Designing a minibinder against ribosomal protein L31

A surface rich in lysine and arginine poses an awkward chemical problem. Those long, charged side chains are flexible and comfortable in water, so a binder has to accommodate them while also fitting the nonpolar groups and exposed backbone that lie among them. The target here, the 60S ribosomal protein L31 from Basidiomycota, presents such a surface.

The target sequence is: MAPTPKQGSKKRVRTALKDVVTREYTVHLQKFVRDKQFKKRTPTAIKGIILFAQRHMGTKDVRIDPKLNEAVWAKGVRYPPRRIRIRLERKRNDDEDAKEKLYTYATHVAGITNFHGLENEVIDAE

The starting binder is a helical miniprotein of 68 residues: SEEEEQMFMMAFQTLMEIMQLEQSAENGGSSEELEEAKAQFKAMMEEMKENYPELYEEFMEFMKEYLQ

Co-folded model of the target and the binder:
Amino acid sequence: MAPTPKQGSKKRVRTALKDVVTREYTVHLQKFVRDKQFKKRTPTAIKGIILFAQRHMGTKDVRIDPKLNEAVWAKGVRYPPRRIRIRLERKRNDDEDAKEKLYTYATHVAGITNFHGLENEVIDAE
Amino acid sequence: SEEEEQMFMMAFQTLMEIMQLEQSAENGGSSEELEEAKAQFKAMMEEMKENYPELYEEFMEFMKEYLQ
């Protein structure tokens, strides 16, 4: 009988606690919109935030809080802020028929007036 | 105008919700919210077309390019 090594290959340590994480980032929206036509810069900035969150949180399902959308749109369709501070929360998808068990929820961190020196932070949520 | 910019933003927000819900449905999620969002978007577009036809045409032009 051959050995039975079918295990060990999948010691998934991705428990519920580690799968639910909160991180704060300063996103440099100017990078995403620099070459875009001026009428569409704000929506492009939102798309950039979504792509940023997918990359950094590892989920395809990214949901933007309406207040974050409003903050990016504060100066109209042409003038998104150059930078914005966001909080990304990776949460469990409570829908039993979802193929991916995790999604990312992006919210705005208000009250930031000076982005100089702000670093990415990891906030362990329970 | 501020009202027109607000209407444009709200329509975009609903479009964005539809796109996100469609992605979730592709991953096997339930889509009752998707149908509600589509119905809301349709109503918003009809209202925009009736009350602000020039804005409606701008939004349709924007959407065509944004989705490409």
């Amino acid at each position: 009988m051959a050995p039975t090594p079918k295990q060990g290959s999948k010691k998934r340590v991705r428990t519920a606690l580690k799968d639910v994480v909160t991180r704060e980032y300063t996103v440099h929206l100017q990078k995403f919109v620099r070459d875009k036509q001026f009428k569409k810069r704000t929506p492009t900035a939102i798309k950039g935030i979504i792509l940023f969150a997918q990359r950094h949180m590892g989920t395809k399902d990214v949901r933007i809080d309406p207040k974050l959308n409003e903050a990016v749109w504060a100066k109209g369709v042409r003038y998104p802020p150059r930078r914005i501070r966001i909080r990304l929360e990776r949460k469990r998808n409570d829908d039993e028929d979802a193929k991916e068990k995790l999604y990312t929820y992006a919210t705005h961190v208000a009250g930031i007036t000076n982005f100089h020196g702000l670093e990415n932070e990891v906030i362990d949520a329970e | 105008s501020e009202e027109e910019e607000q209407m444009f933003m709200m329509a975009f927000q609903t479009l964005m919700e539809i796109m996100q819900l469609e992605q979730s449905a592709e991953n096997g999620g339930s889509s009752e919210e998707l149908e509600e969002a589509k119905a809301q978007f349709k109503a918003m577009m009809e209202e925009m077309k009736e009350n602000y036809p020039e804005l409606y045409e701008e939004f349709m032009e924007f959407m065509k390019e944004y989705l490409q």

All structures and binding effects described here are computed, and it would take experiments to confirm them. In each round, a script makes one or more replacements in the best design so far, and the variant is compared with that design. The starting binder has no reliable predicted position on the target, so its residues have no contacts to describe.

What happens when the binder takes Met16 to Pro and Gln20 to Arg in its first helix, with Glu58 to Tyr in its third? The variant ranks worse, and its placement stays uncertain. Proline tends to break helices, which makes it a plausible cause, though the replacements cannot be judged separately.

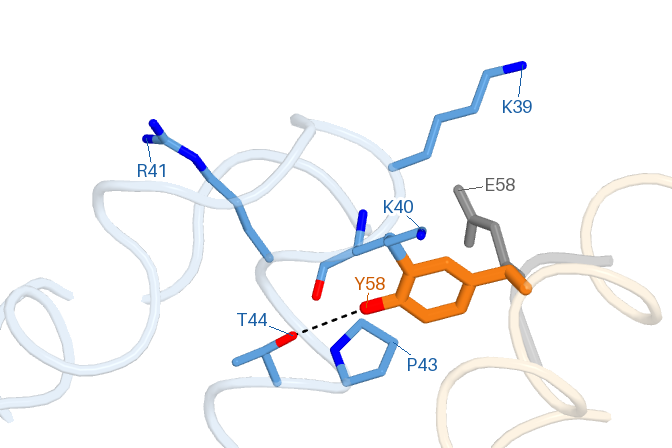
Glu58 to Tyr is shown near target Lys40 and Pro43, with the old binder laid onto the new pose, the old side chain gray, the new one orange and target residues blue. Only one of the repeated predictions is pictured each time, with dashes for its possible hydrogen bonds; a bond that most other predictions lack is treated as absent in the text.

How does the binder fare with Phe12 to Trp and Gln20 to Asn in the first helix, plus Gly28 to His in a loop? It underperforms in silico. A bulkier ring or the loss of a flexible glycine could be responsible, but there is no dependable interface to inspect.

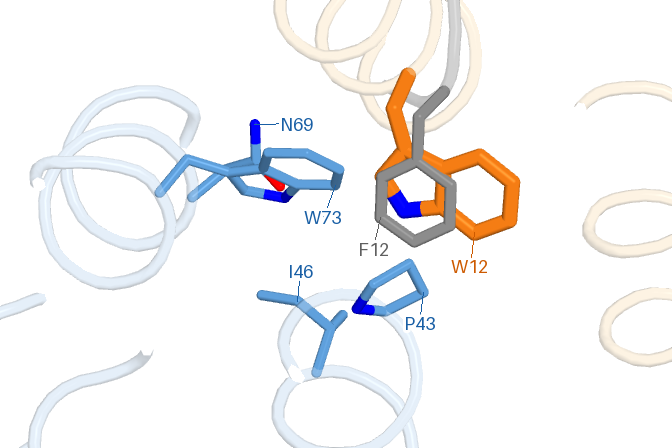
Phe12 to Trp is shown with target Pro43, Ile46, Asn69 and Trp73.

What about Phe8 to Tyr, Ser24 to Gly and Asn27 to Asp, all in the binder's first helix? The ranking hardly moves, and the starting design stays. The added hydroxyl, flexibility and negative charge leave the binder's position unresolved.

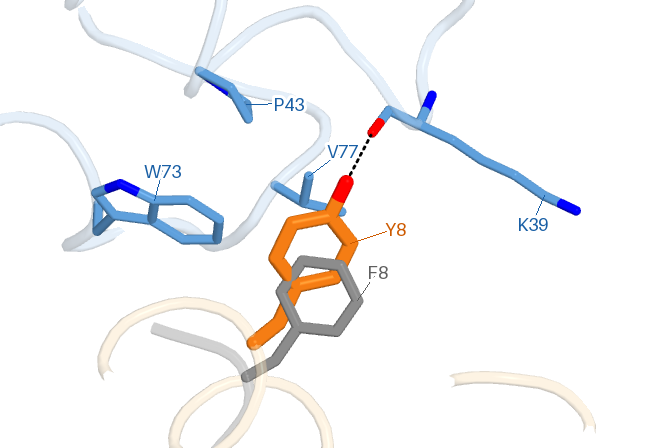
Phe8 to Tyr appears with target Lys39, Pro43, Trp73 and Val77.

Does it help to combine Phe8 to Ala and Gln13 to Phe in that helix with Ser30 to Asp in the loop? This set is computed to be unfavorable. It effectively moves an aromatic ring along the helix, but without a credible complex the reason is unknown.

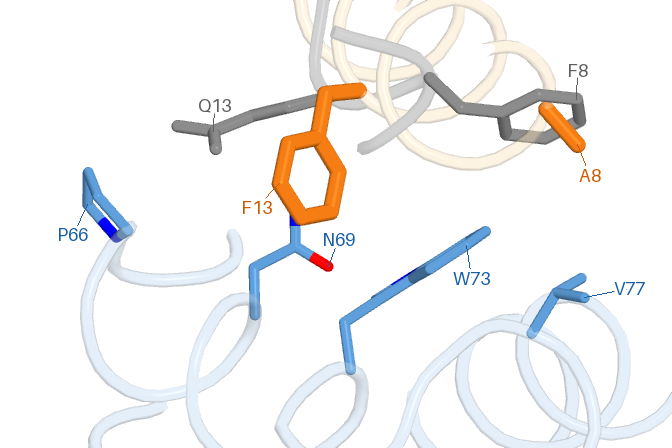
Gln13 to Phe and Phe8 to Ala are drawn with target Pro66, Asn69, Trp73 and Val77.

What comes of Glu5 to Tyr in the binder's first helix, together with Gly28 to Asn and Ser30 to Ile in the loop? The variant is predicted to bind more weakly. It too lacks a settled position, so contacts offer no explanation.

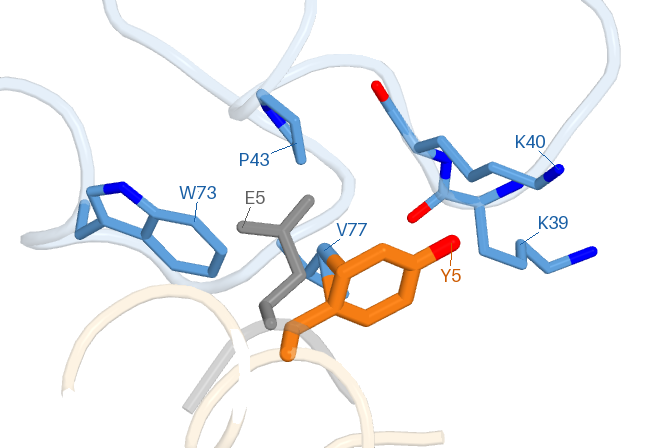
Glu5 to Tyr is shown with target Lys39, Trp73 and Val77, the old binder laid onto the new pose.

What if the binder's aromatic side chains are trimmed, with Phe12 to Leu in the first helix and Phe62 to Ala and Tyr66 to Gly in the third? The result ranks worse and still has no clear placement. Lost nonpolar surface or a helix loosened by glycine might contribute.

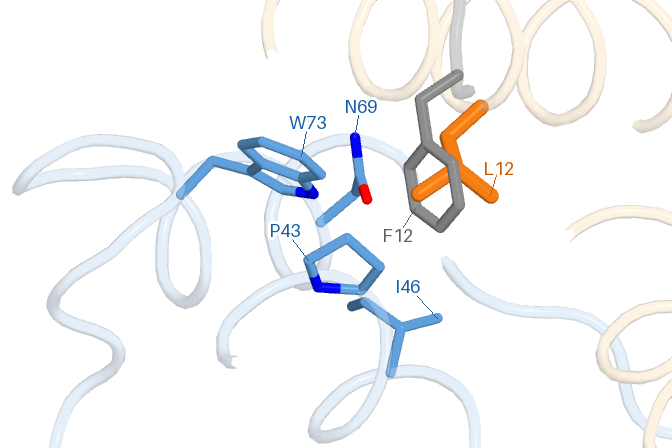
Phe12 to Leu appears with target Pro43, Ile46, Asn69 and Trp73.

Does Gln20 to Ser, alone in the binder's first helix, make a difference? It is predicted to be harmless, but brings no gain and is not kept. The shorter polar side chain leaves the binding arrangement as uncertain as before.

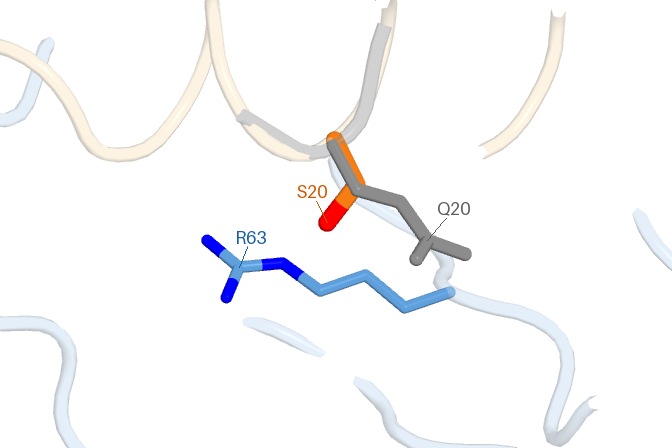
Gln20 to Ser is drawn beside target Arg63, with the old binder superimposed on the new pose.

What does Glu5 to Phe do near the start of the same helix? It is computed to be unfavorable, again without a trustworthy pose. Glutamate often stabilizes the beginning of a helix and complements a positively charged target, so losing it may matter both here and in the earlier tyrosine variant.

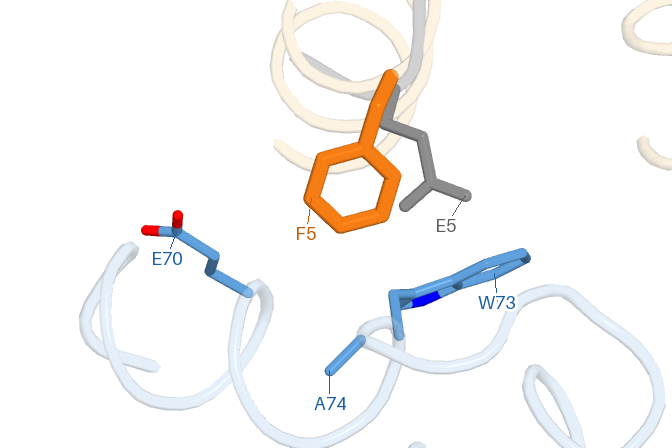
Glu5 to Phe is shown with target Glu70, Trp73 and Ala74, the old binder laid onto the new pose.

How about Met16 to Leu, midway along the binder's first helix? This variant ranks better and becomes the best design so far. The binder now has a well-defined modelled position, with Leu16 resting against target Ile46 and Ile64. Leucine favors helices, unlike the proline tried earlier, and is less flexible than methionine, so it probably presents a firmer nonpolar surface to those isoleucines.

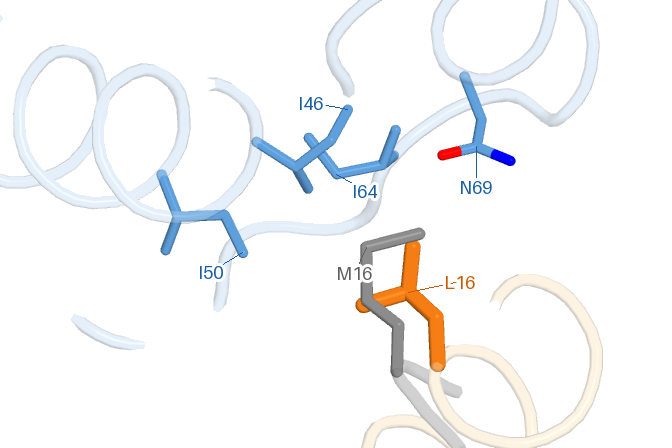
Met16 to Leu appears with target Ile46, Ile50, Ile64 and Asn69.

With Leu16 in place, what follows from Tyr66 to Met in the binder's third helix? The tyrosine lies against target Pro43 and Lys47, hydrogen bonds to the backbone of Pro43, and uses its own backbone to hydrogen bond with Lys47. The replacement is predicted to be harmful, and the placement becomes unreliable again. This design may depend on the tyrosine's hold on Pro43.

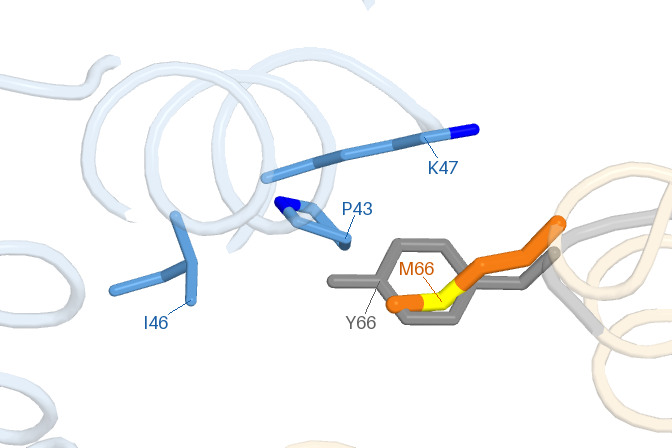
Tyr66 to Met is drawn with target Pro43, Ile46 and Lys47.

What is the effect of Glu5 to Tyr, Gly29 to Lys and Tyr66 to Val together? Binder Glu5 grazes target Gly76 and Val77, loop residue Gly29 brushes target Asp95, and Tyr66 has the contacts just described. The variant ranks far worse and loses its defined position. Removing Tyr66 is a reasonable suspect in this design, although either of the other replacements could add to the damage.

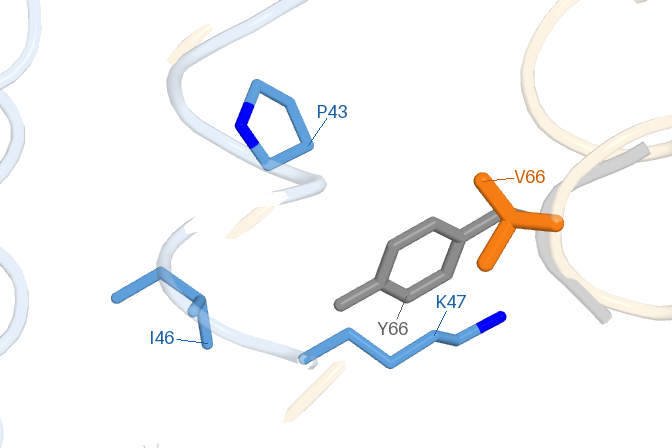
Tyr66 to Val is shown with target Pro43, Ile46 and Lys47, the variant laid onto the earlier design's pose.

How does the binder respond to Phe62 to Arg in its third helix, where the phenylalanine sits against target Pro43? It is predicted to bind much more weakly. No reliable complex remains, but a likely reason is that arginine puts a positive charge at a nonpolar contact, close to target Lys40.

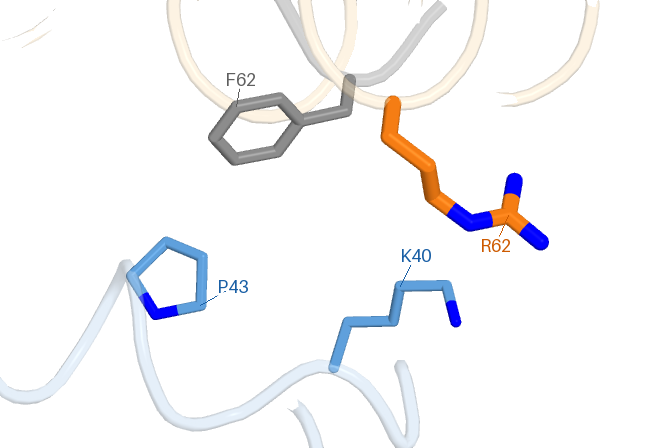
Phe62 to Arg appears beside target Lys40 and Pro43.

What do Gln23 to His and Glu26 to Trp in the first helix do alongside Leu67 to Thr in the third? Binder Gln23 leans on target Asp61, Glu26 only skims target Lys99, and Leu67 makes no lasting contact. The combination outperforms the Leu16 design in silico and is carried forward. His23 keeps the Asp61 contact and hydrogen bonds to target Glu100. Trp26 lies along Lys99 and Glu100, with its backbone hydrogen bonded to Lys99, while Thr67 still has no steady partner. A broad ring suits the hydrocarbon stems of charged side chains, so a better grip on this target loop may explain the gain, though no single replacement can claim it.

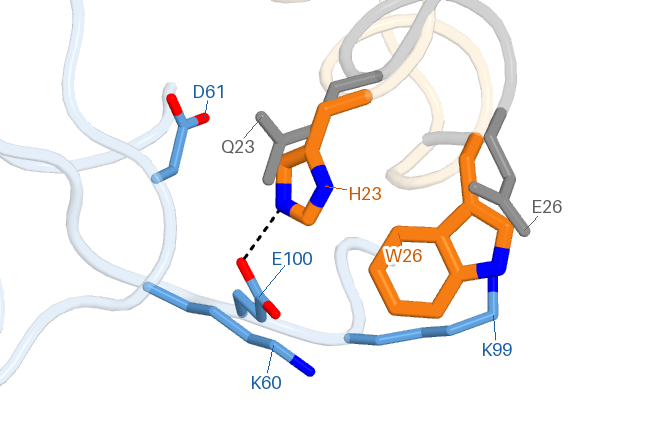
Gln23 to His and Glu26 to Trp are drawn with target Lys60, Asp61, Lys99 and Glu100.

Does Ser24 to Ala matter, at a position in the binder's first helix with no consistent target contact? The ranking is essentially unchanged, so serine stays. The alanine just reaches target Arg63, apparently too lightly to count.

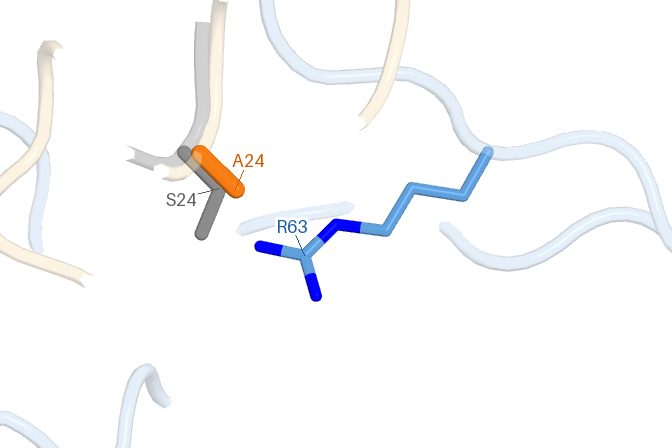
Ser24 to Ala is shown beside target Arg63.

What if Ser24 to Ala comes with Glu61 to Asp and Phe62 to Val in the third helix? Of these binder residues, only Phe62 steadily touches the target, at Pro43. The variant is predicted to bind more tightly and becomes the best design so far. Asp61 forms a salt bridge with target Lys40, Val62 keeps the Pro43 contact, and Ala24 has no stable partner. Elsewhere, binder Glu65 gains a salt bridge with target Lys36, while Leu16 loses touch with target Ile64 and Tyr66 loses its hydrogen bond to Pro43. Since Ala24 alone is neutral, the third-helix pair probably drives the gain, perhaps by bringing acidic groups to the lysines while keeping position 62 nonpolar.

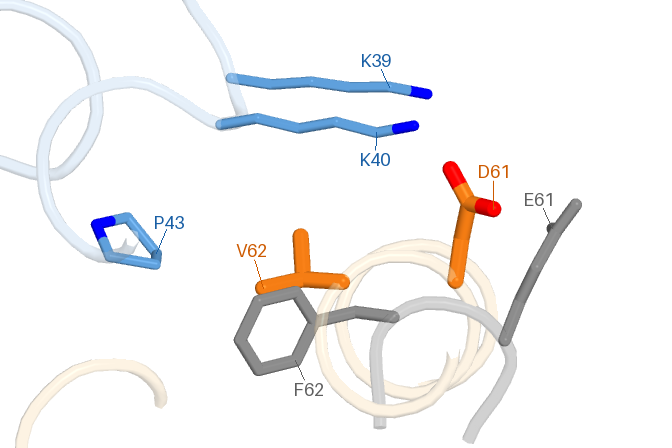
Phe62 to Val and Glu61 to Asp appear with target Lys39, Lys40 and Pro43.

How do Gln13 to Asn, Glu58 to Thr and Tyr66 to Met fare together? Binder Gln13 touches target Pro66 and hydrogen bonds to Asn69, Glu58 has no persistent contact, and Tyr66 still meets target Pro43 and Lys47. This variant ranks far better, and all three replacements are kept. Asn13 retains the bond to Asn69, Thr58 settles against target Lys40, and Met66 keeps both the packing and the backbone hydrogen bond with Lys47. Along the first helix, Phe8 gains contact with target Val77, Leu16 regains Ile64, and Gln20 hydrogen bonds to the Ile64 backbone, though Met9 loses target Glu70. That helix may simply be seated better, with the credit shared in unknown proportions. Methionine at binder position 66, unfavorable earlier, is perhaps tolerated because the tyrosine's bond to Pro43 is already gone and salt bridges now support the third helix.

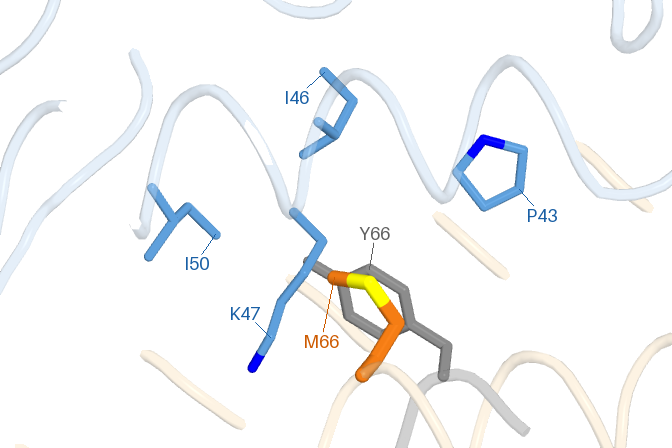
Tyr66 to Met is drawn with target Pro43, Ile46, Lys47 and Ile50.

What does Met9 to Arg do in the binder's first helix, where methionine rests on target Trp73? The variant ranks about the same, so methionine stays. Arginine also lies against Trp73 and adds a hydrogen bond to its backbone, a benefit possibly offset by the cost of drawing a charge out of water.

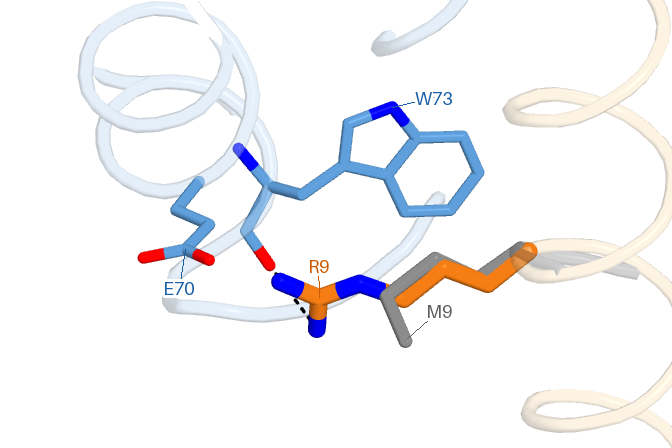
Met9 to Arg is shown with target Glu70 and Trp73.

The best design overall carries Asn13, Leu16, His23, Ala24, Trp26, Thr58, Asp61, Val62, Met66 and Thr67. It ranks far better than the start and has a confidently predicted interface.

Its sequence is: SEEEEQMFMMAFNTLLEIMQLEHAAWNGGSSEELEEAKAQFKAMMEEMKENYPELYETFMDVMKEMTQ

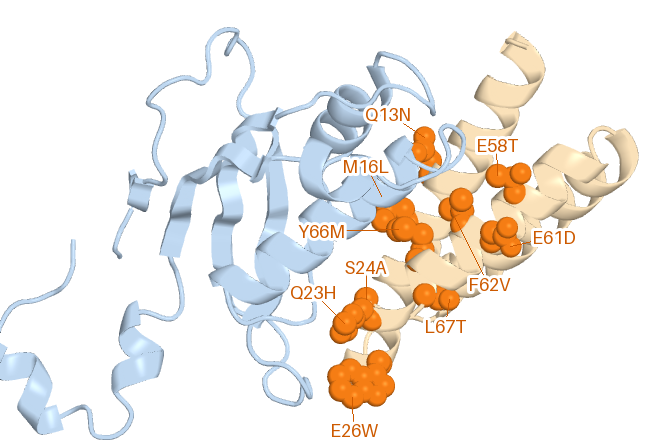
The whole final complex is shown with the target pale blue, the binder pale orange and the side chains that differ from the start as orange spheres.

The predictions favor a binder whose first helix offers a nonpolar face. Leu16, the only replacement to improve the ranking alone, meets target Ile46 and Ile64, while binder Phe8, Met9 and Phe12 gather around target Trp73. Polar side chains border that face, with binder Glu5, Asn13 and Gln20 hydrogen bonding to the target's Val77 backbone, Asn69 and Ile64 backbone, respectively. Farther along, binder His23, Trp26 and Asn27 supply rings and hydrogen bonds to the target loop around Lys99 and Glu100.

On the third helix, the predictions favor acidic side chains at positions 61 and 65 for target Lys40 and Lys36, and uncharged ones at 58, 62 and 66 against target Lys40, Pro43 and Lys47. Several of these preferences rest on grouped replacements. The computed outcomes argue against arginine at binder position 62, an aromatic ring in place of Glu5, probably proline within the first helix, and removing Tyr66 before the third helix has other support.